Nanobody mutations against a bacterial acylphosphatase

The target is a bacterial acylphosphatase: MTRSYHCVVTGKVQGVFFRAWVNDQAVALNLNGWVRNLNDGKIEVLLQGDEAKVAEMRTRLLVGPPLSQVADLKCEWMDYDTEHKGFEIR

The starting nanobody, numbered sequentially along its chain: QLQLVESGGGLVQAGGSMRLSCAASGFSNIDVMGWHRQAPGKQRELVAKIANGLTNFDDSVKGRFTISRDNTKNTVYLQMNSLKVEDTAVYYCAAYTPYGSGTASYWGQGTQVTVSS

A model of the two together, with the target as the first chain:
């Protein structure tokens, strides 16, 4: 049973290298999943891995990379999902 | 009762330095602490955030401001060096905590920083 942590990031978060930064952080924490831009200017992140590392990633998302301004972060666990190998930018 | 109390603001001459402090009380857990500022007639903007050694600074203050968190927990400091007139603003302390599936933000009352030329 693979659990995913699904996050939506709101703020000044597109056009600031956010996805590349998320990829670097997720790889450093040994997390799998993906990150993508949404059409409404938000960012969507899906995380799989150790729950302590997922919690750390959530905290990092609130800080964000240079040039970003994260205004809101909403995350929820999904009990069933496709297992991802590695982390990708979509 | 959750409370953020800023201190350290005031009047300083351009090129000078100032250190702001913010003590948080009543919180059981704080993910991120930081500082925002609001100049007259402008929107409030990010100055700096810190969590677990990771920092984020607005470009206008990068290299001049530093942010740190006290080892005794829940106190954040903003060291402001090489101050410019455009740094004049009310500086607000912020704390971000988990709240349901989202995040709650808490704000102090603000402390005035005035930089004279």
């Amino acid at each position: 049973m693979t659990r995913s942590y699904h996050c939506v990031v709101t703020g000044k978060v597109q056009g600031v290298f956010f996805r590349a930064w998320v990829n670097d952080q997720a790889v450093a924490l040994n997390l799998n999943g993906w990150v993508r831009n949404l059409n409404d200017g938000k960012i969507e992140v899906l995380l799989q891995g150790d729950e302590a590392k997922v919690a750390e990633m959530r905290t990092r998302l609130l800080v964000g990379p240079p040039l970003s301004q994260v205004a809101d972060l909403k995350c929820e666990w999904m009990d069933y999902d496709t297992e991802h190998k590695g982390f990708e930018i979509r | 009762q959750l409370q953020l109390v800023e201190s350290g603001g005031g009047l300083v001459q351009a090129g000078g330095s100032m250190r702001l402090s913010c003590a948080a009380s009543g919180f059981s857990n704080i993910d991120v602490m930081g500082w925002h500022r609001q100049a007259p007639g402008k929107q409030r903007e990010l100055v700096a955030k810190i969590a677990n050694g990771l920092t984020n600074f607005d470009d206008s203050v990068k290299g001049r401001f530093t942010i740190s968190r006290d080892n005794t927990k829940n106190t954040v400091y903003l060291q402001m060096n090489s101050l410019k007139v455009e740094d004049t603003a009310v500086y607000y302390c912020a704390a971000y905590t988990p709240y349901g599936s989202g995040t709650a933000s808490y704000w102090g009352q603000g402390t005035q920083v005035t930089v004279s030329s």

All structures and binding effects described here are predicted by computation, and none has been measured in a laboratory.

The first mutant combines Leu54Gln, Thr55Phe and Asn56Phe in CDR2 with Gly102Tyr in CDR3, and it ranks far lower than the starting design. Originally, Leu54 rests on target Arg60, Thr55 grazes target Val63, and the Gly102 backbone hydrogen-bonds to target Arg58. Asn56 bonds to the target backbone at Val63, Pro65 and Ser68. The mutant has no reliable pose, and no single mutation can be blamed.

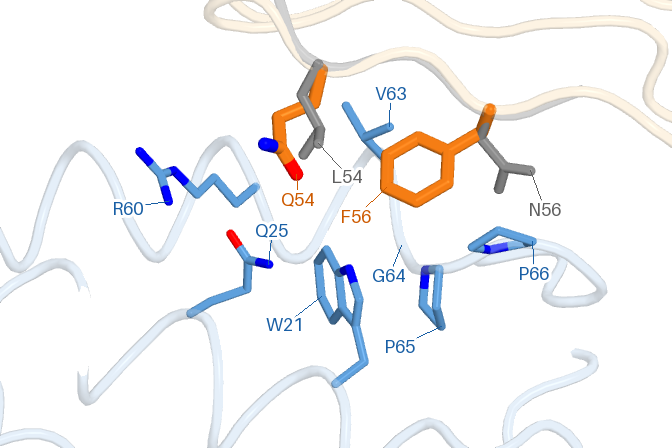
Asn56Phe and Leu54Gln are overlaid on the earlier pose near target Arg60, Val63 and Pro65, with old side chains gray, new ones orange and target residues blue. The close-ups each come from a single predicted structure, whose polar contacts are dashed; the text follows the consensus of the predictions, so the two can differ.

Together, Asn56Thr, Pro98Gln, Ser101Trp and Thr103Tyr are predicted to be strongly deleterious. In the starting CDR3, Pro98 brushes target Arg58, Ser101 pairs backbone to backbone with target Cys75, and Thr103 touches target Arg58, Leu62 and Leu73. The new aromatic rings may crowd this close approach, but the mutant cannot be placed with confidence.

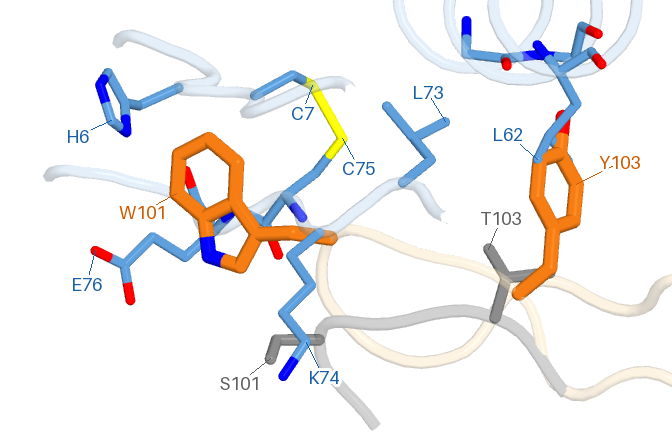
Thr103Tyr and Ser101Trp are overlaid on the earlier pose beside target Arg58, Leu62, Leu73 and Cys75.

Asp58Ile, in CDR2, is predicted to be neutral, so the starting design remains the running best. The aspartate only skims target Gln69, and isoleucine finds no steady contact. Binder Asn56 also loses its packing against target Val63, at little apparent cost.

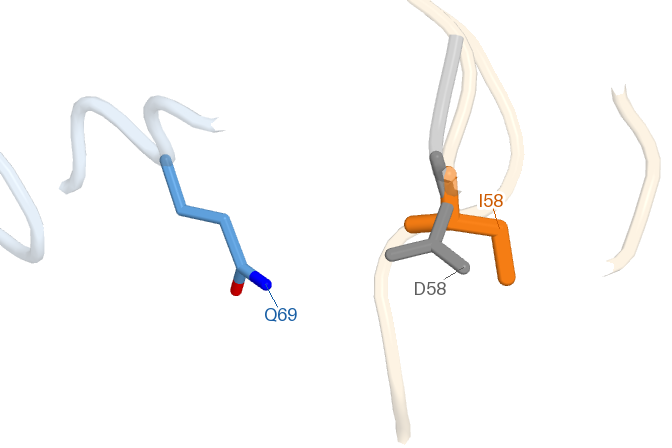
Asp58Ile is shown with target Gln69.

A mutant carrying Lys49Ser, Leu54His, Thr55Gln and Gly102Ala ranks far lower. Lys49, in CDR2, hydrogen-bonds to the target backbone at Leu62 and Val70, which serine is probably too short to reach. With three other mutations and no dependable pose, that is only one possible cause.

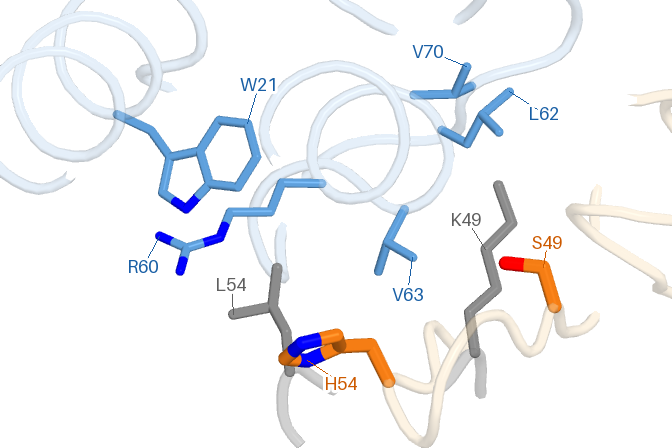
Leu54His and Lys49Ser are shown with target Trp21, Arg60, Leu62 and Val70.

Thr103Val, in CDR3, is predicted to be beneficial and is carried forward. Threonine lies against target Leu62 and hydrogen-bonds to target Arg58 and the backbone of target Leu73. Valine gives up those bonds and packs against both Arg58 and Leu62. The two side chains are nearly the same size, so this spot seems to prefer a methyl group to a hydroxyl. A hydrogen bond can add little when its partners must first shed water to form it.

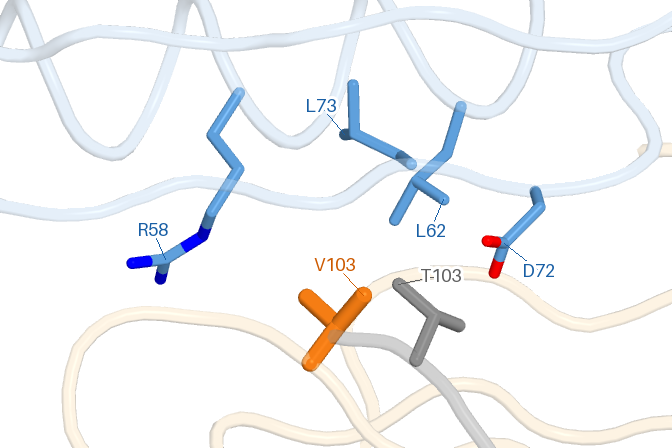
Thr103Val is shown among target Arg58, Leu62 and Leu73.

The combination of Leu54Tyr, Thr55Tyr, Asn56Ile and Ser101Ile is predicted to be very harmful. It alters the CDR2 residues facing target Arg60 and Val63, along with a serine that now bonds to target Tyr5 and Cys75. Added bulk in both loops may be responsible, though the pose is too uncertain to tell.

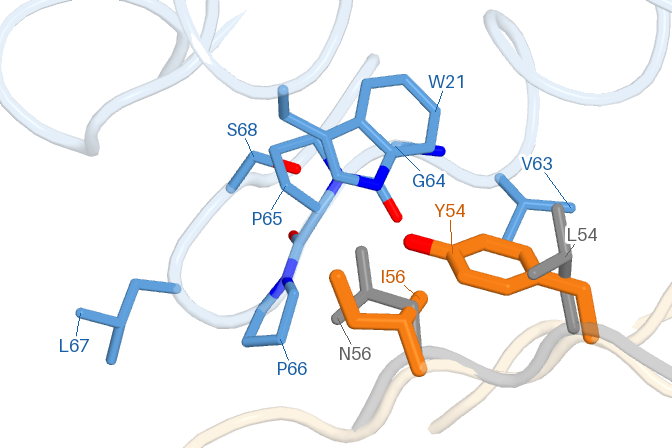
Asn56Ile and Leu54Tyr are overlaid on the earlier pose near target Trp21, Val63, Pro65 and Ser68.

With Asp31Leu in CDR1, the design ranks higher and becomes the running best. Aspartate forms a salt bridge with target Arg58 and touches target Thr59, whereas leucine packs against target Arg58 and Leu62. Binder Lys49 and Leu54 also gain contact with target Val63, as does binder Val103 with target Leu73. Arginine has a hydrocarbon stem, and covering it together with Leu62 may be worth more than pairing with its charge.

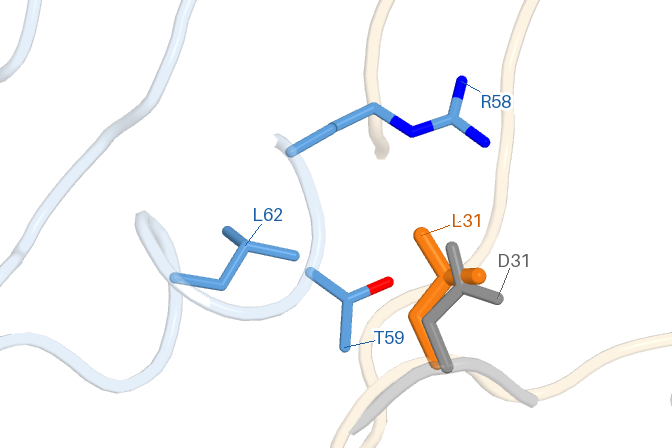
Asp31Leu is shown beside target Arg58, Thr59 and Leu62.

Ala51Gly, Asn52Ser, Asn56Val and Ala104Asp are jointly predicted to be helpful, and all four enter the running best. Val56 keeps the asparagine's packing against target Val63 without its hydrogen bonds to the backbone, and Ser52 preserves a hydrogen bond to target Glu56. Binder position 51 still only grazes target Thr59 and Val63, position 104 has no lasting contact either way, and Val103 loses its packing against target Leu73. These contacts do not explain the gain.

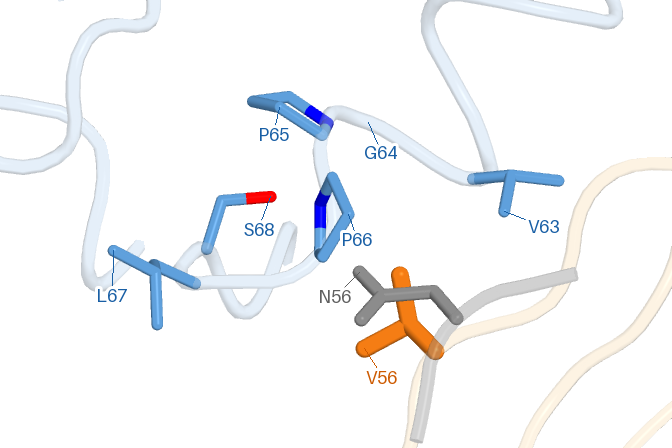
Asn56Val is shown with the target stretch from Val63 to Ser68.

Gly51Ala reverses one of those mutations and ranks far lower. Both residues make only glancing contact with target Thr59 and Val63, so the contacts offer no explanation. Glycine evidently matters in this background, perhaps because it permits a CDR2 backbone shape that alanine strains.

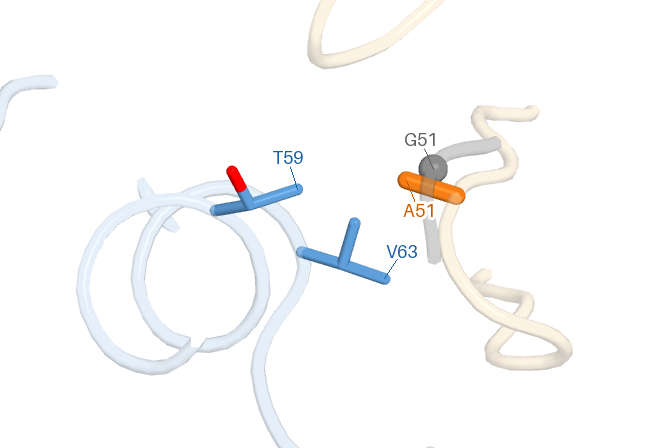
Gly51Ala is shown near target Thr59 and Val63.

Leu31Glu is predicted to be strongly deleterious. Glutamate trades the leucine's packing against target Arg58 and Leu62 for a salt bridge with Arg58, and both it and binder Ser52 now touch target Thr59. Both acidic residues tried here form that bridge and rank below leucine, which supports a preference for nonpolar contact.

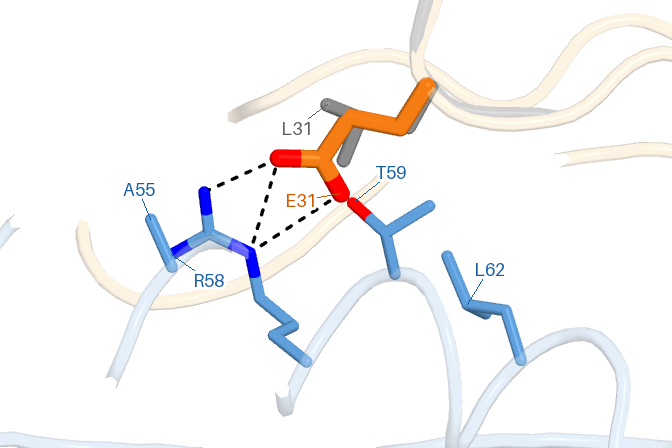
Leu31Glu is shown with target Arg58, Thr59 and Leu62.

The mutant with Val56Asn, Phe57Tyr, Thr97Val and Asp104Ala ranks lower than the running best. Asn56 recovers its bonds to the target backbone at Val63, Pro65 and Ser68, while the other mutated positions make no steady contact before or after. Binder Ser52 gains packing against target Thr59, and binder Lys49 loses it against target Val63. The restored bonds are not enough, but the loss cannot be assigned to one mutation.

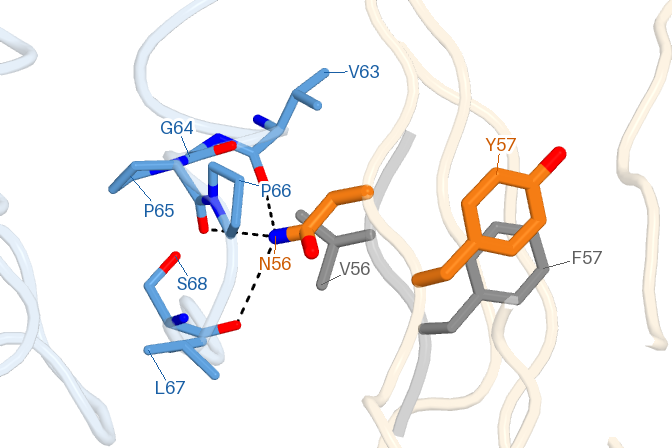
Val56Asn and Phe57Tyr are shown with the target stretch from Val63 to Ser68.

In CDR3, Ser101Tyr is predicted to be very harmful. Tyrosine retains the hydrogen bond from its own backbone to target Tyr5 and leans on target Trp77, but it loses the serine's bond to the backbone of target Cys75. A short side chain whose hydroxyl stays near this strand seems to fit better than a ring.

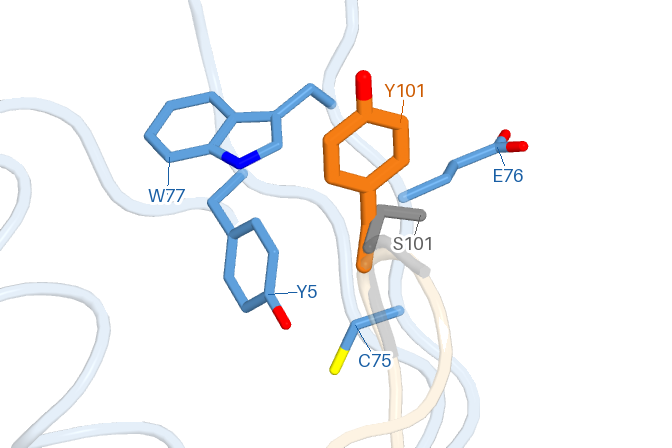
Ser101Tyr is shown among target Tyr5, Cys75 and Trp77.

Ser52Arg, in CDR2, ranks lower. The serine's hydrogen bond to target Glu56 gives way to a salt bridge, with added packing against target Glu56 and Thr59. The contacts alone do not account for the drop, though immobilizing a long, flexible side chain may cost more than the charge pair returns.

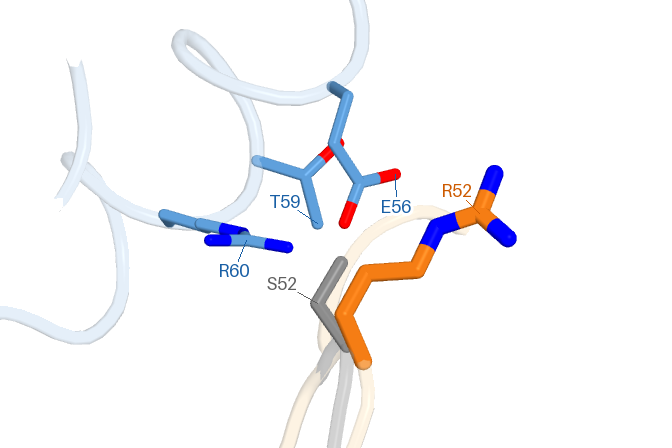
Ser52Arg is shown beside target Glu56, Thr59 and Arg60.

Combining Lys49Met, Ser52His, Tyr96Leu and Ser101Asp is predicted to be strongly deleterious. Tyr96 only brushes target Leu62, but the other three original residues all hydrogen-bond to the target. No trustworthy pose emerges, so the new contacts are unknown.

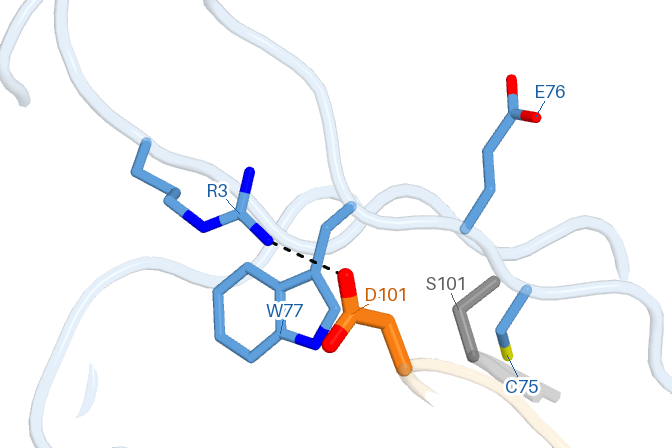
Ser101Asp is shown with target Arg3, Cys75, Glu76 and Trp77.

Lys49Met on its own ranks far lower. Lysine packs against target Val63 and bonds to the target backbone at Leu62 and Val70, whereas the methionine mutant cannot be placed reliably. Methionine has a similar shape but no amino group to donate hydrogen bonds, which suggests that the lysine's charged tip anchors the interface.

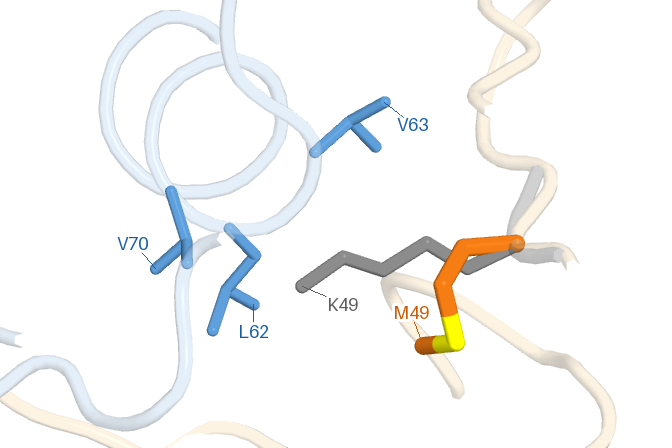
Lys49Met is overlaid on the earlier pose near target Leu62, Val63 and Val70.

Leu54Arg is predicted to be very harmful. In the running best, leucine nestles against target Trp21, Arg60 and Val63. Arginine gains a hydrogen bond to target Gln25, but it packs only against Arg60 and brings a like charge close to it. Repulsion and lost nonpolar contact probably both contribute.

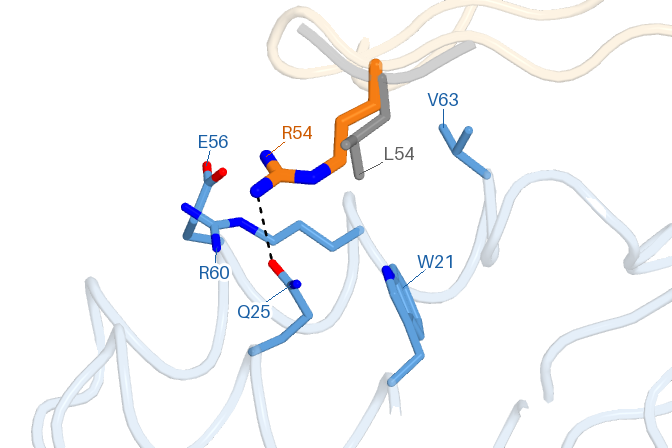
Leu54Arg is shown among target Trp21, Gln25, Arg60 and Val63.

The best design overall carries Asp31Leu, Ala51Gly, Asn52Ser, Asn56Val, Thr103Val and Ala104Asp. It ranks far higher than the start, and its interface is predicted with confidence.

Its sequence is: QLQLVESGGGLVQAGGSMRLSCAASGFSNILVMGWHRQAPGKQRELVAKIGSGLTVFDDSVKGRFTISRDNTKNTVYLQMNSLKVEDTAVYYCAAYTPYGSGVDSYWGQGTQVTVSS

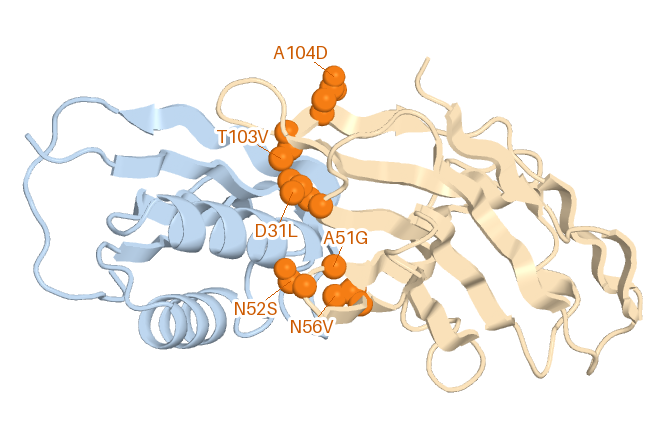
The whole final complex has the target in pale blue and the binder in pale orange, with side chains that differ from the start as orange spheres.

Against this target, the predictions favor nonpolar side chains of modest size along the helix from Arg58 to Val63. Binder Leu31 and Val103 cover target Arg58 and Leu62, binder Val32 meets target Leu62 and Val63, and binder Leu54 spans target Trp21, Arg60 and Val63. Binder Val56 also rests on Val63, although its own contribution is never isolated.

They also favor a few specific polar contacts: binder Lys49 to the target backbone at Leu62 and Val70, binder Ser101 to target Tyr5 and Cys75, and binder Ser52 to target Glu56. Glycine is preferred to alanine at binder position 51. Binder Leu46 and Asp58 meet target Gln69, though replacing the aspartate with isoleucine is predicted to be harmless in the starting design. The binder changes that the predictions disfavor are an acidic residue at 31, loss of the lysine at 49, arginine at 52 or 54, and tyrosine at 101, even where they add a salt bridge or a new packing contact.